# Side-chain substitutions in a minibinder against a DUF7344 domain

Target, a DUF7344 domain-containing protein from Halobacteriales: MSDVSLDSTDGRSGTDSPDAAPPVTPDTAFAALADQRRRIVATALREHTGDTMAIEALVDYVVSQGAPSGSTRRHAHTSIADVELPKLDDWSLVEYDSARKTVRYVASPLVEGLLAQITEHDDR

Starting binder, 68 residues: PLEEIVKELPKDEENQKFFIFMIREAYKSAGKEQREMIKSFLRRLIKELRNYGGKFDKFIKEAEKIIN

This is the structural model for those sequences.
């Protein structure tokens, strides 16, 4: 039995508040990823190599994935900043800082598994 | 969040099949605790979807295969 662990220390005392609402449940994860636009946003955030992603970069990525009918970048920006990111933040899938105009992906085992499946199947 | 899921579910069969495929793959990869959470979610979702007449009957049948 191996004692070596890459990231085992956060499991011992990370449950100080087990009664707190869980940050991501199946209900929340599936609700967030039921919409194709939100799947594209979540994929971009997951594949981002930094800790936080600027909203402008996120909008550029979403637009680059092919707006289906000539949507303007301005409309994509408004939708992402005012609708999609606030929803994902409310569901604890991201941490959205609207003042700094940045967003951070909040990883969880279920969401990681779902996004891996989406990436493998090309969500178009 | 169930009401939002119902509002967000695509009406077309292809996108509904992708959504259920995504859930099925998550279930197959899940540990014991997550599997029970997924089944609980699907049971509650099915109950809600039945309130919409027959609009989601095909989705419901596919979801029931995961639970059973």
């Amino acid at each position: 039995m191996s004692d070596v662990s890459l990231d085992s220390t956060d499991g011992r005392s990370g449950t100080d508040s087990p009664d707190a609402a869980p940050p991501v449940t199946p209900d929340t994860a599936f609700a967030a990823l039921a919409d194709q636009r939100r799947r594209i946003v979540a994929t971009a955030l997951r594949e981002h190599t930094g800790d936080t992603m600027a909203i402008e970069a996120l909008v550029d990525y979403v637009v680059s994935q092919g707006a289906p009918s000539g949507s303007t970048r301005r409309h994509a920006h408004t939708s992402i900043a005012d609708v999609e990111l606030p929803k994902l933040d409310d569901w604890s899938l991201v941490e959205y800082d609207s003042a700094r105009k940045t967003v951070r992906y909040v990883a969880s085992p279920l969401v990681e598994g779902l996004l891996a499946q989406i990436t493998e199947h090309d969500d178009r | 969040p169930l009401e939002e899921i119902v509002k967000e579910l695509p009406k077309d069969e292809e996108n509904q099949k992708f959504f259920i495929f995504m859930i099925r793959e998550a279930y197959k990869s899940a540990g014991k605790e997550q599997r029970e959470m997924i089944k609980s979610f699907l049971r509650r979702l099915i109950k809600e979807l039945r309130n919409y007449g027959g609009k989601f009957d095909k989705f419901i049948k596919e979801a029931e295969k995961i639970i059973n």

The site was a largely helical surface of the target. In the starting model, binder helices 1, 2 and 3 lay against a nonpolar stretch that included target Pro26, Phe30, Ala31 and Ala34, with the acidic Asp27 among them. Binder helix 2 also reached target Leu114, Gln117, Ile118 and His121.

All structures here were computed, and every statement about binding rests on a prediction rather than a measurement. Each round was compared with the baseline, the best design up to that point. Substitutions always refer to the binder.

## Round 1: p.Phe41Asn

The short version for p.Phe41Asn: predicted binding was much worse. Binder Phe41, in helix 3, had packed against target Asp27 and Phe30, whereas the variant could not be placed confidently on the target. Asparagine is smaller and polar, so the loss suggested that this patch needed a broad nonpolar partner. The baseline was kept.

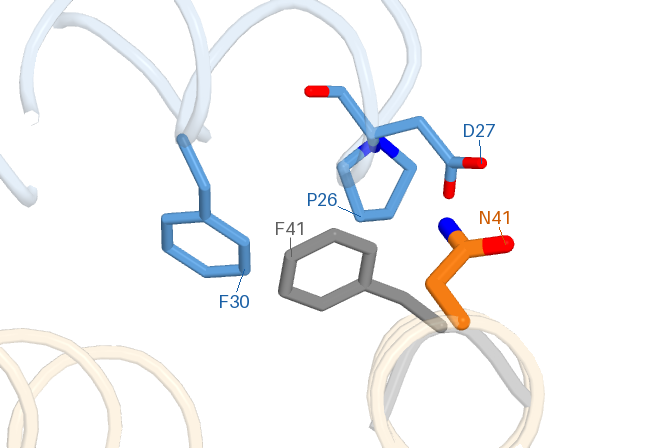
The p.Phe41Asn variant overlaid on the baseline pose near target Pro26, Asp27 and Phe30, with the old side chain gray, the new one orange and target residues blue. Dashes in these pictures mark polar contacts in a single prediction; the text goes by what most predictions agree on, which may be fewer bonds.

## Round 2: p.Ile23Phe, p.Phe41Gln and p.Arg44Asn

This set raised a flag for a large predicted loss of affinity. Binder Ile23 and Phe41 had both rested on target Phe30, and binder Arg44 had formed a salt bridge with target Asp27. No reliable complex emerged, and the set was dropped. Another polar amide at position 41 was a plausible cause, but crowding at 23 or the missing charge at 44 could also have contributed.

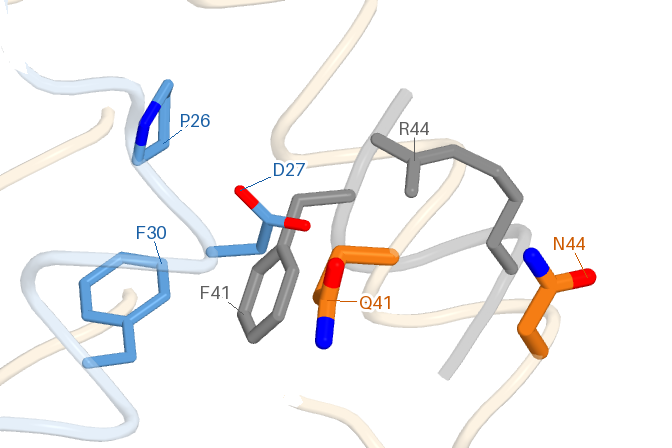
Substitutions p.Phe41Gln and p.Arg44Asn beside target Pro26, Asp27 and Phe30.

## Round 3: p.Met37Leu

Taken on its own, p.Met37Leu appeared neutral for predicted binding. In binder helix 3, methionine had touched target Thr25 and Pro26, while leucine touched only Pro26, and a few helix 1 contacts shifted. The two side chains are similarly sized and hydrophobic, which probably made them interchangeable over the proline ring. Met37 stayed.

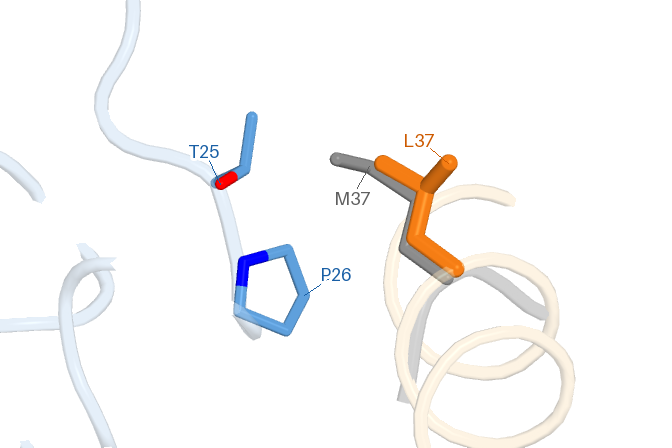
Substitution p.Met37Leu beside target Thr25 and Pro26.

## Round 4: p.Phe19Asn, p.Ile38Val and p.Phe41Arg

Against the baseline, this set fell far behind in predicted binding. Binder Phe19, Ile38 and Phe41 had all packed on target Phe30, with Phe19 also reaching Ala34 and Ile38 reaching Pro26. The discarded variant had no dependable pose. Shortening one nonpolar side chain and making the others polar or charged probably stripped too much of this hydrophobic cover, although the individual effects could not be separated.

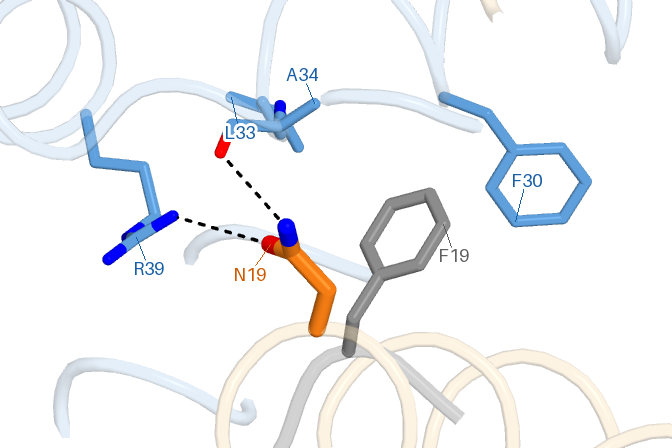
Substitution p.Phe19Asn beside target Phe30, Leu33, Ala34 and Arg39.

## Round 5: p.Phe19Val

In brief, p.Phe19Val gave much better predicted binding. The phenylalanine in binder helix 2 had touched target Phe30 and Ala34, and valine kept only Ala34. A shorter contact list does not explain a gain, but one inference was that the ring had been too bulky and that a compact hydrophobe let the helices seat better.

This variant became the baseline. In its model, binder Ile5 and Ala26 touched target Phe30, and binder Asn15 made hydrogen bonds to the target.

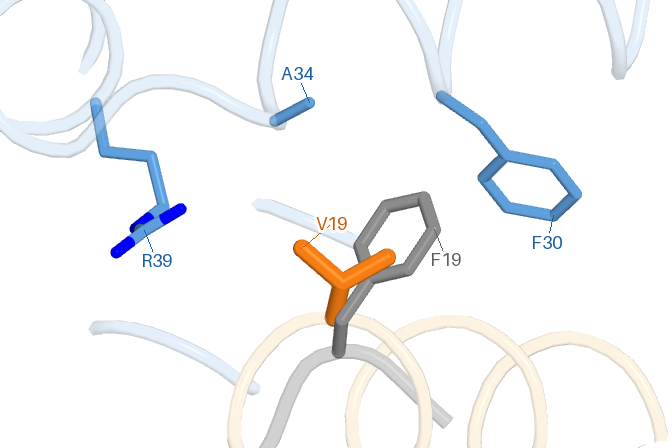
Substitution p.Phe19Val beside target Phe30, Ala34 and Arg39.

## Round 6: p.Pro1Arg, p.Glu4Ser and p.Ile5Ser

The flag on these substitutions was a steep drop in expected affinity. At the binder's N terminus, Pro1 had packed on target Asp27, but arginine found no stable partner. Ser4 kept the contact with target Trp91 without glutamate's salt bridge to Lys87. Ser5 exchanged packing on target Phe30 and Ala31 for a hydrogen bond to the Asp27 backbone.

Binder Asn15 also lost its bond to the backbone of target Ala34. The new hydrogen bond apparently could not repay these losses, and the baseline stood.

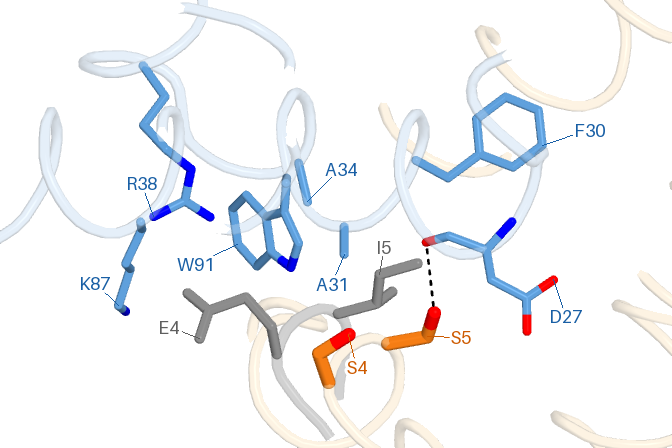
Substitutions p.Glu4Ser and p.Ile5Ser near target Asp27, Phe30, Ala31, Lys87 and Trp91.

## Round 7: p.Lys7Glu, p.Asn15Asp and p.Ala26Arg

Taken together, these changes appeared to disfavor binding strongly in the model. Binder Lys7 had no steady target contact, Asn15 had hydrogen-bonded to target Arg39 and the Ala34 backbone, and Ala26 had touched target Phe30. The variant's placement was uncertain, and it was set aside. Aspartate cannot donate a side-chain hydrogen bond as asparagine does, and arginine needs far more room than alanine, but neither explanation was tested alone.

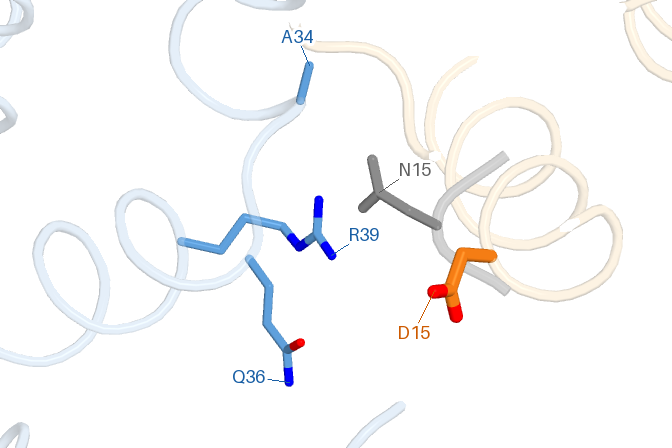
Substitution p.Asn15Asp, with the variant overlaid on the baseline pose, near target Ala34, Gln36 and Arg39.

## Round 8: p.Phe21Arg, p.Glu25Ile and p.Arg44Ala

This set was predicted to underperform the baseline. Binder Phe21 had packed on target His121, whereas arginine only grazed that region, and binder Phe18 lost His121 too. Ile25 kept glutamate's contact with target Gln117 and added Leu114. Ala44 could not maintain the salt bridge to target Asp27. The extra packing seemed insufficient to offset the lost aromatic contacts and charge pair, so nothing was carried forward.

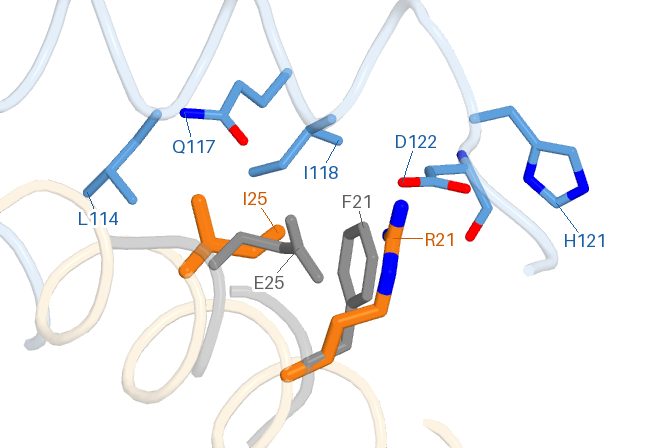
Substitutions p.Phe21Arg and p.Glu25Ile near target Leu114, Gln117, Ile118 and His121.

## Round 9: p.Ile5Thr

The short reading of p.Ile5Thr was weaker predicted binding. Like serine earlier, threonine in binder helix 1 hydrogen-bonded to the backbone of target Asp27 and gave up isoleucine's packing on Phe30 and Ala31. Because this substitution came alone, it suggested that nonpolar contact was worth more than the hydrogen bond in this baseline. Ile5 was retained.

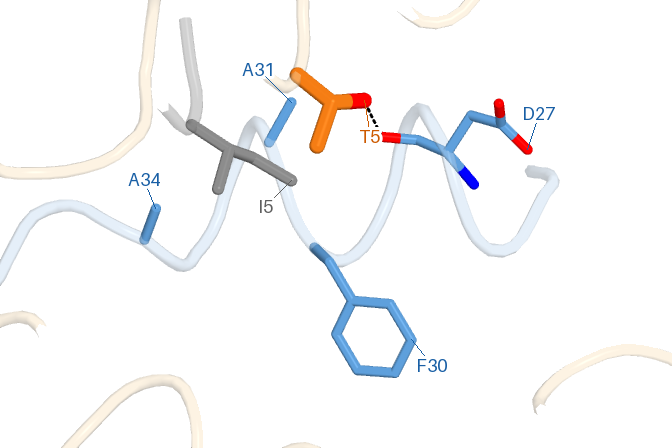
Substitution p.Ile5Thr beside target Asp27, Phe30, Ala31 and Ala34.

## Round 10: p.Ile38Pro

For p.Ile38Pro, the flag was a severe loss of modelled affinity. Binder Ile38 had packed against target Pro26 and Phe30, and with proline there was no trustworthy pose. Proline lacks the backbone NH needed for helical hydrogen bonding, so it may have distorted helix 3 as well as removing packing surface. The baseline was unchanged.

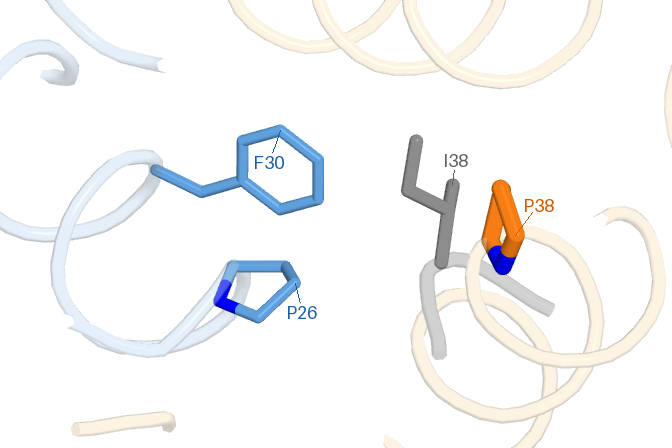
Substitution p.Ile38Pro beside target Pro26 and Phe30.

## Round 11: p.Lys7Thr, p.Phe21Val and p.Ala26Val

As a group, these substitutions appeared highly unfavorable for predicted binding. Binder position 7 remained out of steady contact. Val21 failed to reach target His121, and Val26 packed on target Leu110 and Leu114 in place of Phe30. Losing the ring at 21 was a plausible cost, as was placing more β-branched residues in helices, which they tend to destabilize. None was adopted.

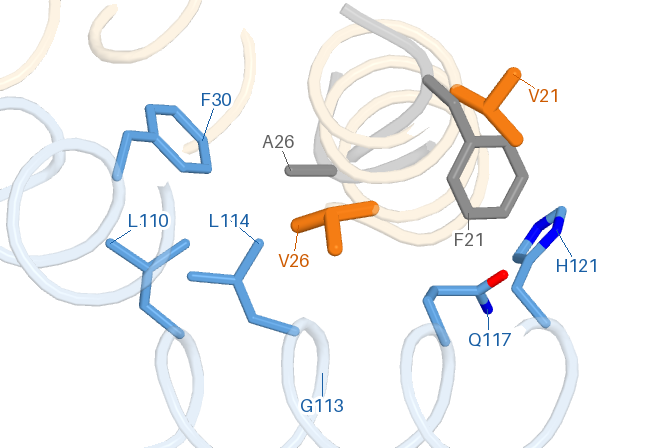
Substitutions p.Ala26Val and p.Phe21Val near target Phe30, Leu110, Leu114 and His121.

## Round 12: p.Glu25Gly, p.Ala26Gln and p.Gln34Met

Set against the baseline, this combination came out ahead in predicted binding. Binder Gly25 only brushed target Gln117, on which glutamate had packed. Gln26 kept alanine's contact with target Phe30, extended across Leu110, Gly113 and Leu114, and hydrogen-bonded to Gln117 and the Gly113 backbone. In helix 3, Met34 packed on target Pro26 and Leu110, which glutamine had scarcely reached.

Binder Phe21 gained a backbone hydrogen bond with target Gln117, and Phe41 reached Pro26, while some N-terminal contacts lapsed, including the salt bridge from binder Glu4 to target Lys87. Fuller packing with well-placed polar groups could explain the gain, but no substitution could be credited alone. All three entered the new baseline.

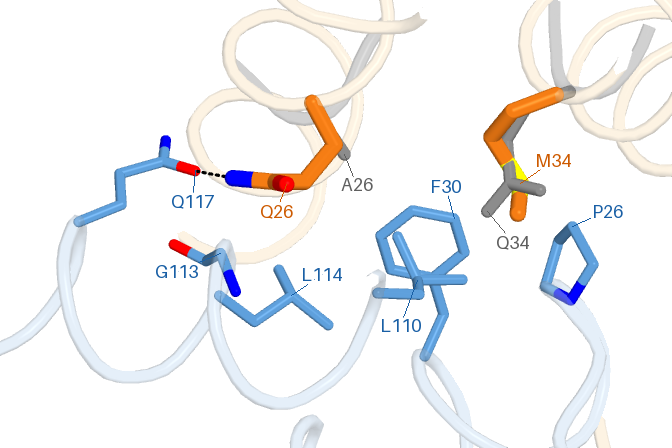
Substitutions p.Ala26Gln and p.Gln34Met near target Pro26, Phe30, Leu110, Gly113, Leu114 and Gln117.

## Round 13: p.Glu8Asp, p.Phe41Leu and p.Arg44Met

In short, this set was expected to bind far less well. In the baseline, binder Glu8 packed on target Ala31 and Trp91 and formed salt bridges with Arg38 and Lys87. Binder Phe41 covered target Pro26, Asp27 and Phe30, and Arg44 paired with Asp27.

The variant gave no convincing complex and was dropped. Each change looked mild, yet aspartate has less reach, leucine has no flat ring and methionine has no charge. Any of these could have mattered.

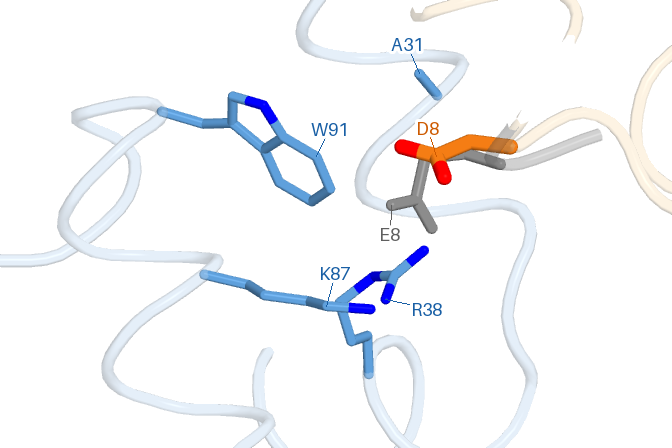
Substitution p.Glu8Asp beside target Ala31, Arg38, Lys87 and Trp91.

## Round 14: p.Glu8Asp, p.Ile23Thr and p.Ile38Asn

These changes were flagged for a major fall in predicted affinity. Besides shortening the acid at binder position 8, they put polar groups where Ile23 had met target Phe30 and Ile38 had met target Pro26. The binding arrangement could not be modelled with confidence. Burying polar groups without partners is costly, which offered one explanation, though Asp8 might have shared the blame. The baseline remained.

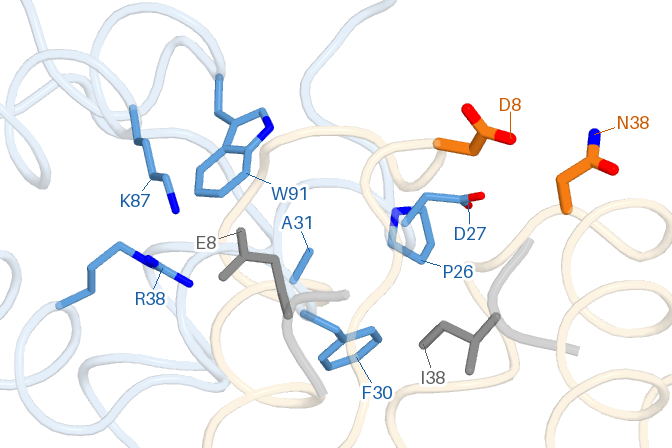
Substitutions p.Glu8Asp and p.Ile38Asn, with the variant overlaid on the baseline pose, near target Pro26, Phe30, Arg38 and Lys87.

## Round 15: p.Phe18Ile

By itself, p.Phe18Ile appeared to weaken modelled binding greatly. In binder helix 2, phenylalanine had spanned target Arg39, Ile118 and His121, and isoleucine no longer reached Ile118. Binder Phe21 and Gln26 lost their hydrogen bonds with target Gln117, and Gln26 left Phe30. New salt bridges from binder Glu4 did not compensate. The ring's reach probably helped position the whole helix, so hydrophobicity alone seemed insufficient. Phe18 stayed.

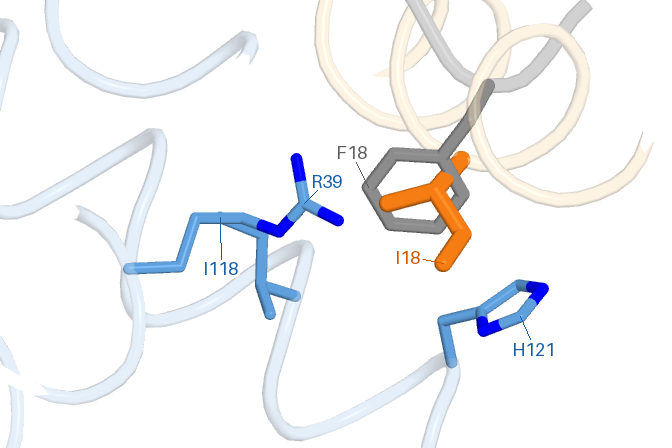
Substitution p.Phe18Ile beside target Arg39, Ile118 and His121.

## Round 16: p.Pro10Lys, p.Phe21Lys and p.Met37Glu

This set trailed the baseline by a wide margin in predicted binding. Binder Pro10, in a loop, had just grazed target Ala34, and lysine made no lasting contact. Lys21 only skimmed target Gln117 and His121, losing phenylalanine's packing and backbone hydrogen bond. Glu37 still touched target Pro26 but placed a charge against a nonpolar ring.

Binder Met22 also lost target Ile118, and Gln26 lost its bond to the Gly113 backbone. These changes suggested a loosened helix 2, and the variant was discarded.

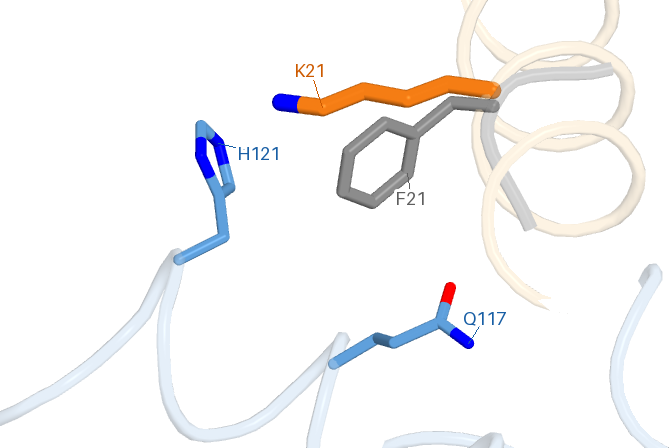
Substitution p.Phe21Lys beside target Gln117 and His121.

## Round 17: p.Phe18Trp, p.Phe21Leu and p.Phe41His

The summary for this set was much poorer predicted binding. Binder Phe18 and Phe21 had both met target His121, while Phe41 had covered target Phe30 and its neighbors. No credible pose was found after the changes. Tryptophan is bulkier, leucine is not aromatic and histidine is more polar, so each could have spoiled a close fit. The baseline kept its phenylalanines.

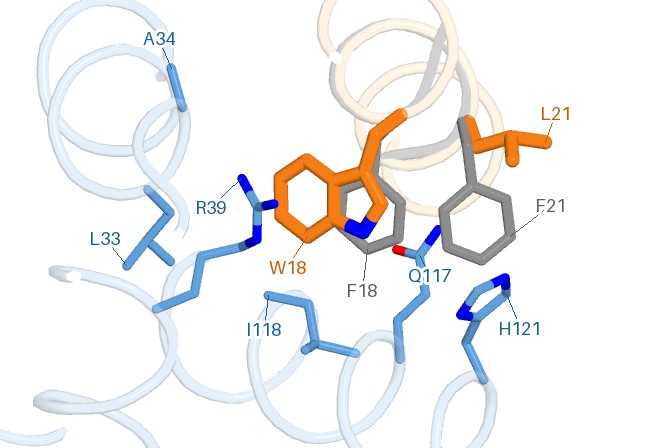
Substitutions p.Phe18Trp and p.Phe21Leu, with the variant overlaid on the baseline pose, near target Arg39, Gln117, Ile118 and His121.

## Round 18: p.Phe18Thr, p.Met22Ile and p.Gln26Ala

The flag here was a large decline in computed affinity. Binder Thr18 lost target Ile118, as isoleucine had. Ile22 kept target Leu114 and Ile118 but missed methionine's contact with Leu33. Ala26 retained only target Phe30 and Leu114, without glutamine's hydrogen bonds. Although binder Asn15 regained its hydrogen bonds, the shorter side chains probably left the helix 2 face underfilled. The set was not kept.

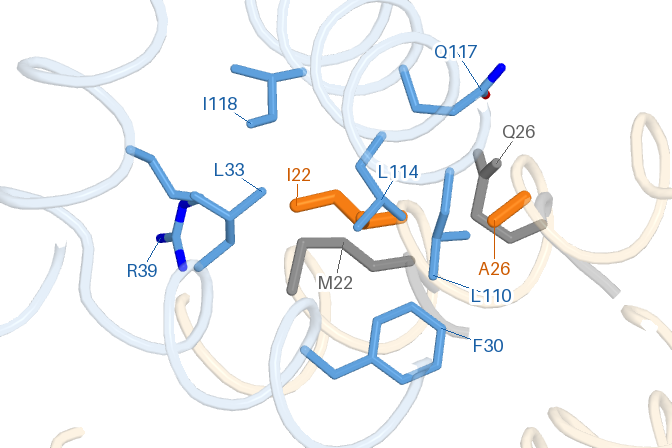
Substitutions p.Met22Ile and p.Gln26Ala near target Phe30, Leu33, Leu110, Leu114, Gln117 and Ile118.

## Round 19: p.Ile5Thr, p.Phe18Tyr and p.Gln26Arg

Considered together, these substitutions appeared to leave predicted binding about the same. Binder Thr5 again traded packing for a bond to the target Asp27 backbone. Tyr18 kept target Arg39 but lost Ile118 and His121. Arg26 left target Phe30, yet packed on Leu110, Gly113 and Leu114, hydrogen-bonded to the Pro109 and Leu110 backbones, and made a backbone hydrogen bond with Gln117.

Gains at position 26 may have balanced losses elsewhere. The result also showed that arginine could fit there in this context, a caution against blaming it alone for round 7. The baseline was retained.

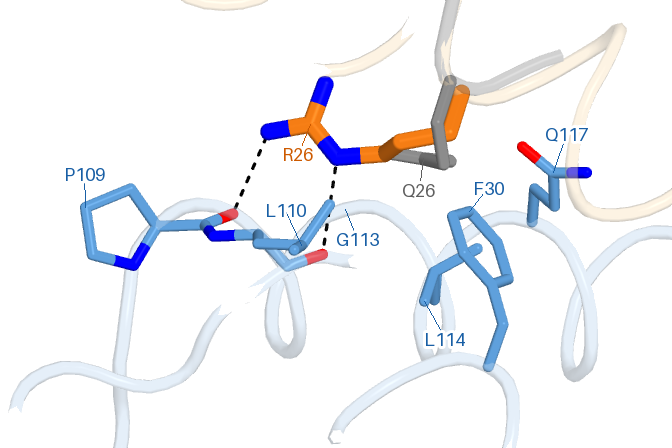
Substitution p.Gln26Arg near target Phe30, Pro109, Leu110, Gly113, Leu114 and Gln117.

## The resulting design

The best design came from round 12 and carried p.Phe19Val, p.Glu25Gly, p.Ala26Gln and p.Gln34Met. Its interface was modelled confidently, and it was predicted to bind far better than the starting binder.

Final sequence: PLEEIVKELPKDEENQKFVIFMIRGQYKSAGKEMREMIKSFLRRLIKELRNYGGKFDKFIKEAEKIIN

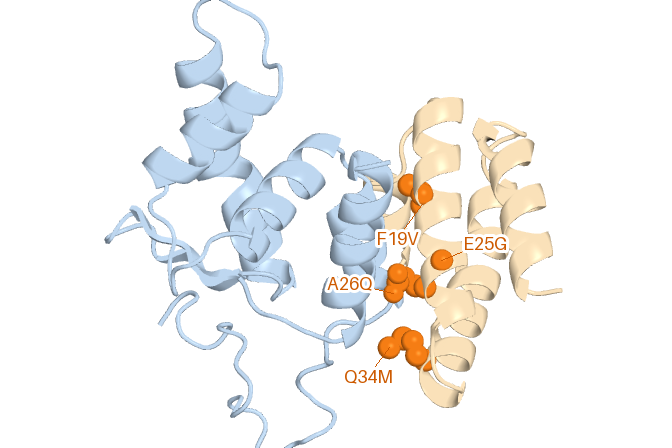
The whole final complex, with the target pale blue, the binder pale orange and side chains that differ from the start shown as orange spheres.

## What this target wants from a binder

The predictions favored nonpolar cover over target Pro26 and Phe30, supplied by binder Ile23, Met34, Met37, Ile38 and Phe41. Every variant that replaced Phe41 fared far worse, whereas position 37 accepted leucine. Size mattered in both directions: compact Val19 suited target Ala34, while Phe18 supplied the reach to target Ile118. Beside it, binder Phe21 covered target His121, and Met22 linked Leu33, Leu114 and Ile118. Binder Ile5 was preferred to threonine near target Ala31.

At binder position 26, the models favored a long side chain able to pack along target Leu110 and Leu114 and donate hydrogen bonds to nearby backbone. They also favored keeping binder Glu8 opposite target Arg38 and Lys87, and binder Arg44 opposite target Asp27. The evidence for these polar positions, as for Phe21, Met22, Ile23 and Met34, came only from combined substitutions.

The predictions argued against polar or charged replacements in the hydrophobic center, proline within helix 3, and loss of the aromatic rings at binder positions 18, 21 and 41.